The target was an ArpU family phage transcriptional regulator from Lachnospiraceae.

Target sequence: MRQIDPYKRICFMCEQADLVPKEVCSLSKTLFTLYQDSKIAAIPRHSPISKEKEDQQKRKLRREFLNIAKLPVDSFDAQKAFVWDALSCPWIDEKIMMVIDKMEMFPPDGPIYKKILISSYLSEYKSELQLFDECSLRKTAFYKKREAALTLFGITMWNYAEIREQEDRDNGLID

Starting minibinder sequence: RSAAVEAAGPITPEDFEELKAEFPEYAAEIDQALANADGDPEKMTDEYRKVFAKLPSINERFGLN

All structures here were generated computationally, and every effect on binding was predicted from them rather than measured.

The first candidate carried I11L/N59D, and its predicted binding to the target was improved. In helix 5 of the binder, N59 had rested against the target's N159 and I163, whereas D59 formed a salt bridge with target K102. Loop residue 11 stayed against target F12, while binder I58 lost target M13 and binder L64 lost target K102. The new charge pair was a plausible source of the gain, although neither swap was tested separately here. This candidate became the reference, the design to beat.

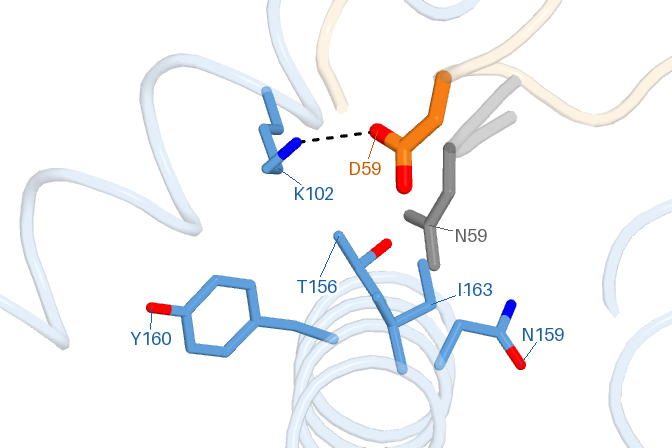
N59D is shown with target K102, N159 and I163, with the old side chain in gray, the new one in orange and target residues in blue. Throughout, dashed lines are the polar contacts of just the one model drawn; the text counts only contacts that most of the models share.

Candidate E14A/F52Y was predicted to be strongly affinity-lowering. Binder E14, in helix 2, had only grazed target M1, but F52, in helix 4, had nestled among target R9, F12, M13 and Q16. The variant could not be placed reliably on the target. Perhaps that site had little tolerance for tyrosine's added hydroxyl, though E14A may also have contributed. Neither swap was kept.

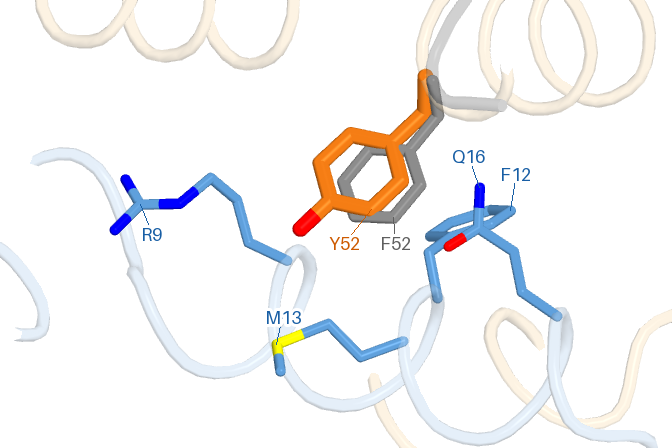
F52Y is shown with target R9, F12, M13 and Q16.

The thing to know about G9Y/F52S is that it greatly weakened the modelled interaction. The binder's loop residue G9 had just brushed target K8, and no dependable bound arrangement emerged after the swaps. Serine removed the ring that had lain against target F12 and M13, while replacing glycine may have restricted the loop's backbone. Either could have mattered, and the reference stood.

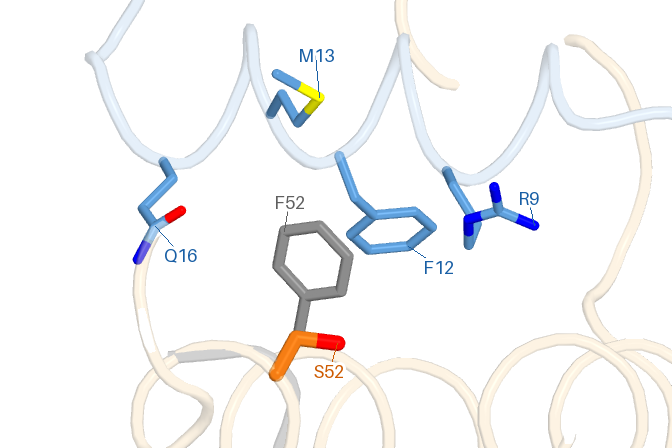
F52S is overlaid on the earlier design's pose, beside target R9, F12, M13 and Q16.

The affinity of S2H/E18Y was estimated to be far lower than that of the reference. Binder S2, in the opening loop, had made a hydrogen bond to target E15, and E18, in helix 2, had lightly touched target Q3 and D5. The variant's position was too uncertain to read new contacts from. Losing serine's compact hydroxyl or glutamate's charge might have been responsible, and both swaps were dropped.

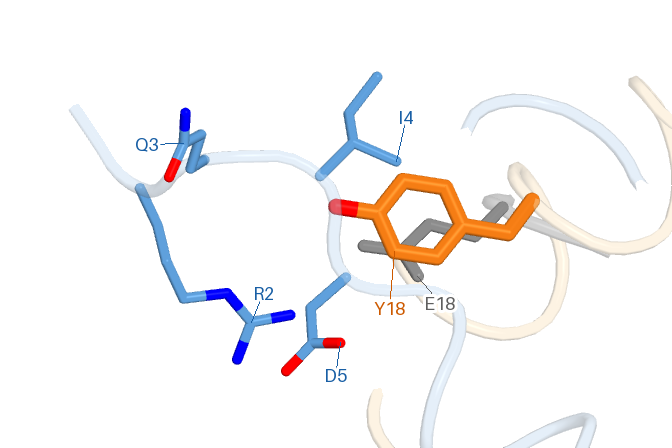
E18Y is shown with target R2, Q3, I4 and D5.

Per the model, G9W/L64I probably impaired recognition of the target severely. Both swaps fell in binder loops, where G9 had skimmed target K8 and L64 had leaned on target M105. Again no convincing complex was found. A bulky ring had now replaced G9 in two unfavorable candidates, hinting that the loop needed glycine, but isoleucine's branching close to the backbone could also have spoiled the fit. The reference was retained.

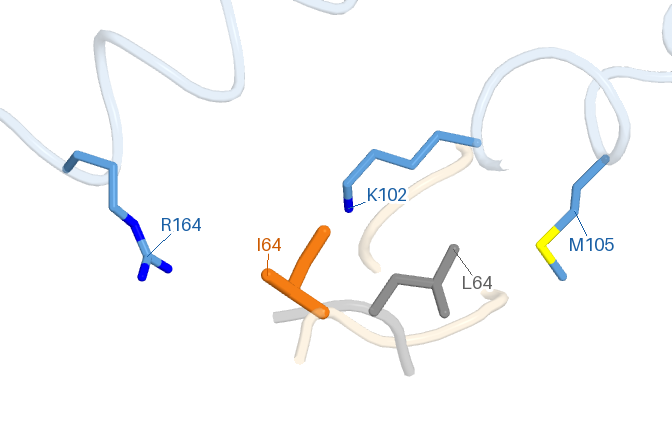
L64I is overlaid on the earlier design's pose, beside target K102, M105 and R164.

In terms of predicted binding, A4V/F52I made the binder far inferior to the reference. A4, in binder helix 1, had fitted against target C11, F12 and E15, with a backbone hydrogen bond to that glutamate. With no trustworthy placement of the variant, the explanation remained an inference: valine may have crowded a site sized for alanine, and isoleucine, though hydrophobic, lacked the flat face of F52. The pair was discarded.

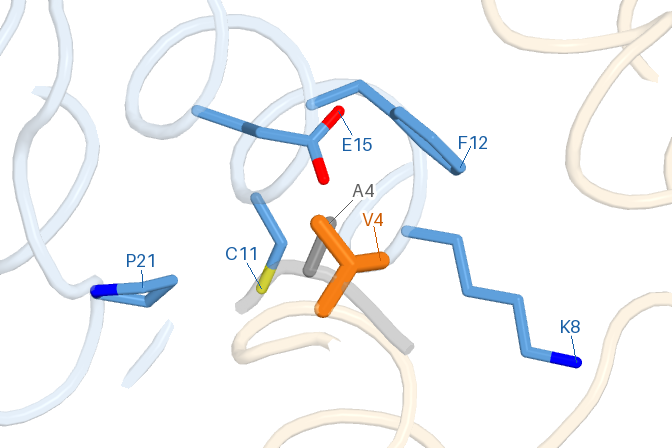
A4V is shown with target K8, C11, F12, E15 and P21.

Under I58V/D59F, computed binding to the target was improved. In binder helix 5, position 59 gave up its salt bridge to target K102 and laid a ring against target M13, I155 and N159. V58 kept the contact with target F106 and added M13. Elsewhere, binder E14 and E18 gained salt bridges to target R2 and R9, respectively, although some packing was lost, including binder F62 against target M105. Covering the hydrophobic surface around target M13 plausibly outweighed the losses. Both swaps joined I11L in the new reference.

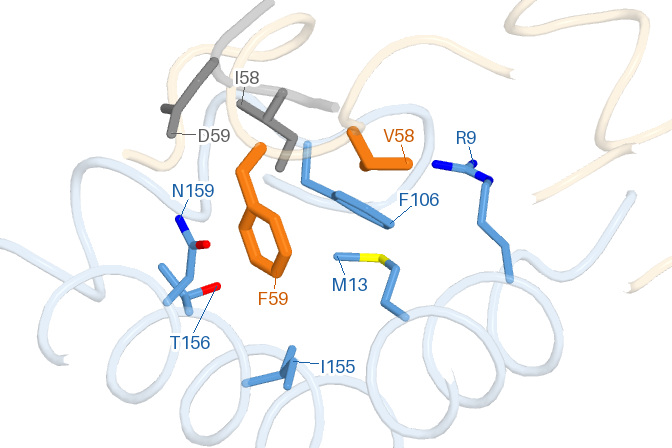
I58V/D59F is shown with target M13, F106, I155 and N159, the old binder overlaid on the new pose.

Candidate L11H/Y48F was classed by the prediction as sharply affinity-lowering. The binder's loop residue L11 and helix 4 residue Y48 had both touched target F12. F48 still did, but H11 formed a hydrogen bond to target E15 instead. The binder shifted, and its S2 and A3 lost their own hydrogen bonds to that glutamate. Histidine may have competed with them, a reminder that a new bond can cost existing ones. Neither swap was carried forward.

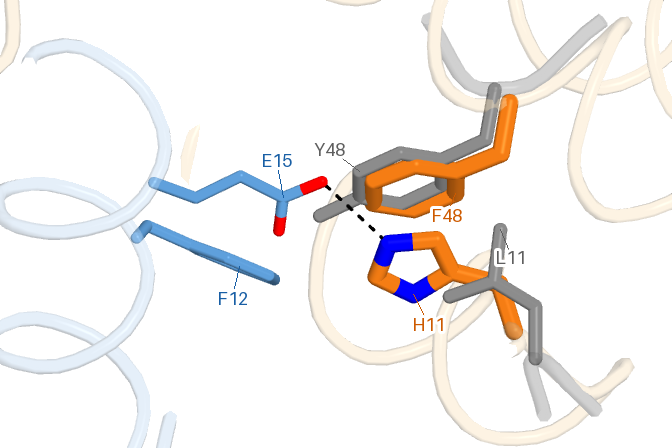
L11H/Y48F is shown with target F12 and E15, the old binder overlaid on the new pose.

The main point about A7Y/E22D is that it weakened the predicted interaction. In binder helix 1, the tyrosine kept alanine's contacts with target P21 and K22, reached the target's Y7 and C11, and hydrogen-bonded to its E147. In helix 2, D22 formed a salt bridge with target R9 but lost the packing E22 had made against target R9 and P107. Binder A4 also lost its backbone bond to target E15. The added contacts apparently did not repay the losses, so the reference stayed.

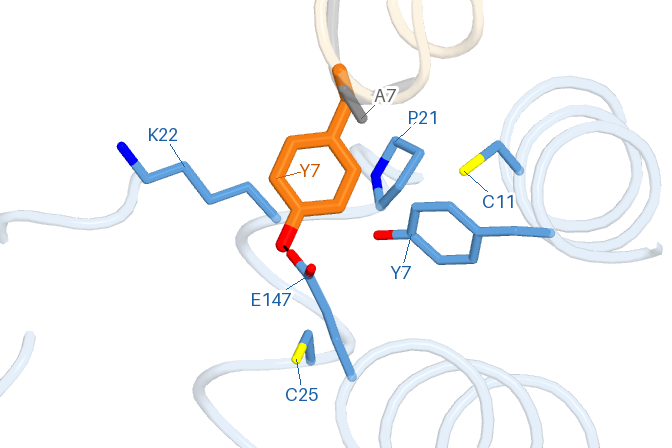
A7Y is shown with target Y7, C11, P21, K22 and E147.

For D15H/A53S, the estimated affinity was far below that of the reference. Binder D15, in helix 2, had lain against target K8 and formed a salt bridge with it, while A53, in helix 4, had scarcely reached target Q16. The variant had no well-defined binding position. Because histidine is mostly uncharged at neutral pH, the missing charge pair was the likelier cause, though it was not isolated. Both swaps were set aside.

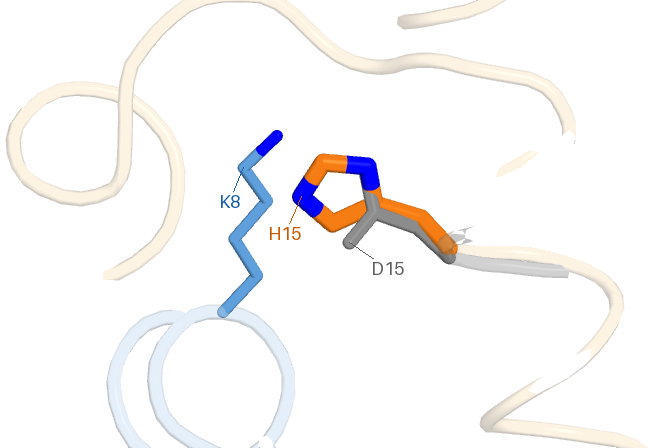
D15H is overlaid on the earlier design's pose, beside target K8.

According to the model, V58I/F59N probably impaired recognition of the target. These swaps restored the binder's original helix 5 while leaving L11 in place. I58 touched target K102 and F106, and N59 touched target I163, but neither reached target M13 as V58 and F59 had. This supported the idea that covering the methionine was useful, without separating the two positions. V58 and F59 stayed in the reference.

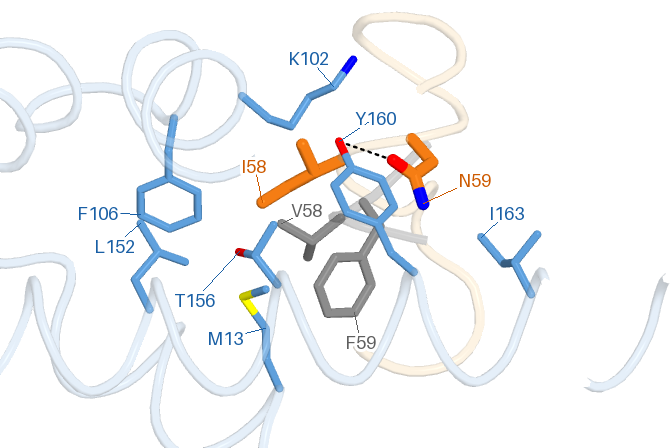
V58I/F59N is shown with target M13, K102, F106 and I163.

As for binding, E18Y/F52W was expected to leave the design far inferior to the reference. Binder Y18 kept the contact with target I4 but lost P6 and R9, salt bridge included. W52 retained the target neighbors of F52 and added R9, while binder E22 lost target P107. The missing charge, an oversized ring or both may have been responsible. Each position had already figured in unfavorable pairs, and this pair was dropped too.

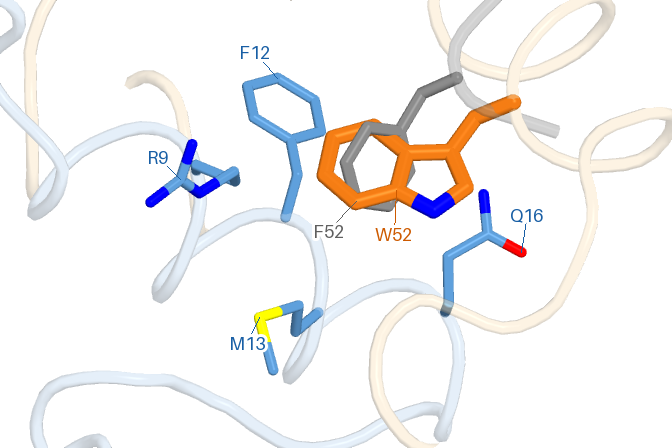
F52W is shown with target R9, F12, M13 and Q16.

Modelled binding under L19F/E22G was impaired. In binder helix 2, F19 settled against target R9, which leucine had hardly reached, but G22 had no side chain to maintain the contacts with target R9 and P107. Glycine also tends to destabilize helices. Together with E22D, this suggested that glutamate's length was useful here, and the reference was left unchanged.

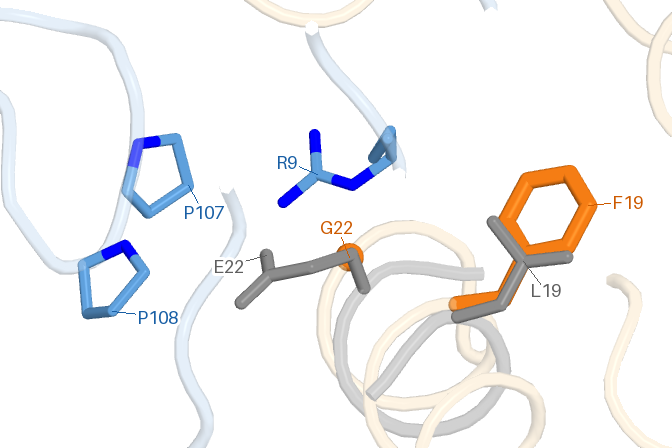
L19F/E22G is shown with target R9, P107 and P108.

Candidate F62Y/L64G was computed to be strongly affinity-lowering. In binder helix 5, the ring at 62 left target P107 for K102, M105 and F106, and gained a hydrogen bond to target T156. In the following loop, G64 only brushed target K102, where leucine had covered both K102 and F106. The relocated ring seemingly could not make up for the leucine and the vacated proline contact. Neither swap was adopted.

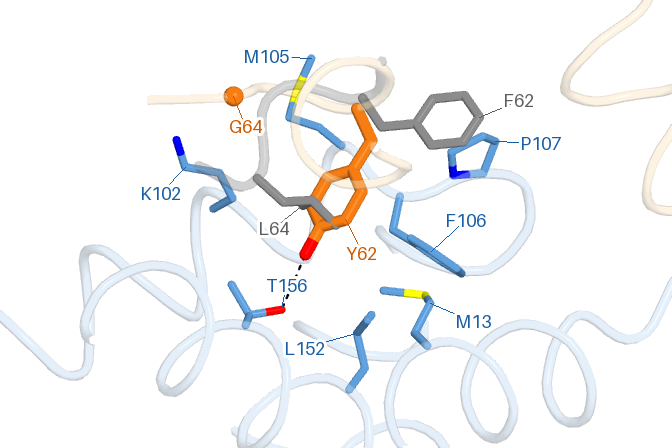
F62Y/L64G is shown with target K102, M105, F106, P107 and T156.

What mattered about G63Q/N65D was that it weakened the computed interaction. In the binder's tail, the backbone hydrogen bond to target K102 passed from N65 to Q63, and D65 merely grazed target Y160. Binder L64 traded target F106 for Y160, and binder F62 lost target P107. The swaps may therefore have acted indirectly, by drawing their hydrophobic neighbors off that target loop. The reference held.

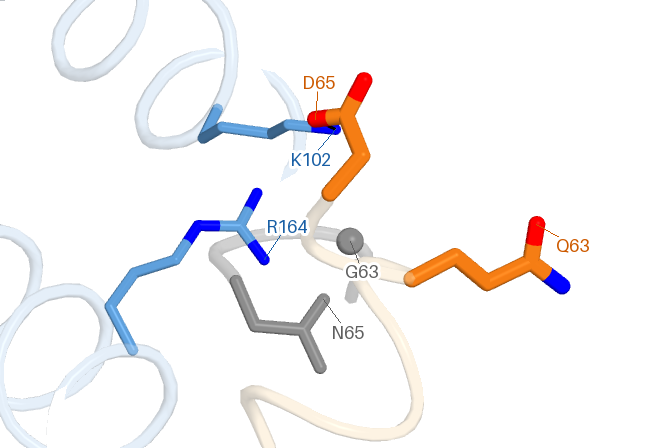
G63Q/N65D is shown with target K102 and R164, the old binder overlaid on the new pose.

The affinity of V5L/R49Q was estimated to be much lower than that of the reference. In binder helix 1, V5 had made only glancing contact with target F12, and L5 made no lasting contact. In helix 4, Q49 touched target F12 but replaced arginine's salt bridge to target E15 with a hydrogen bond. Binder A3 and A4 also lost their backbone bonds to that glutamate. Disruption of this polar network was the likely cost, whichever swap caused it, and both were rejected.

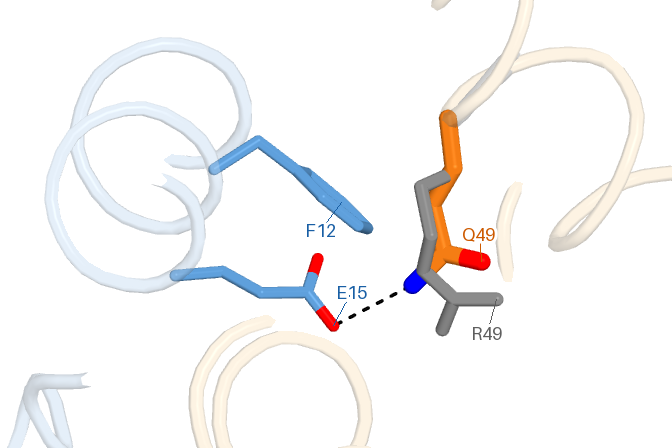
R49Q is shown with target F12 and E15.

The best design overall was thus the seventh candidate, which differed from the start by I11L/I58V/N59F. It was predicted to bind far better than the starting design, and its interface was modelled with confidence.

Final sequence: RSAAVEAAGPLTPEDFEELKAEFPEYAAEIDQALANADGDPEKMTDEYRKVFAKLPSVFERFGLN

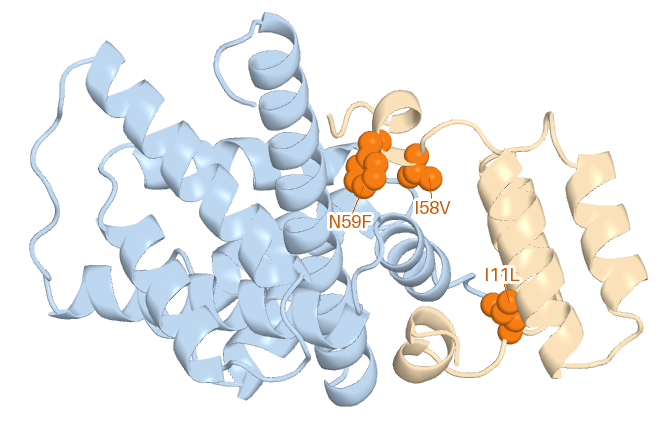
The final complex is shown with the target in pale blue, the binder in pale orange and the side chains of I11L/I58V/N59F as orange spheres.

Taken together, the predictions favored a closely fitted hydrophobic center. Binder A4, L11, Y48 and F52 surrounded target F12, while binder F52, V58 and F59 covered target M13. Binder F62 and L64 extended that surface over target P107 and F106. Around it, the favored design offered complementary charges: acidic side chains at binder positions 14, 15 and 18 for target R2, K8 and R9, and a full-length glutamate at 22. Target E15 was met by binder R49, S2 and the backbone of A3 and A4.

Since swaps always came in pairs, the warnings about individual positions remained inferences. The predictions argued against replacing binder F52, even with another aromatic residue, against adding bulk at 4 or 9, and against removing the charges at 15, 18 or 49. They also disfavored new contacts that came at the expense of the hydrogen bonds around target E15 or the packing against target F106 and P107.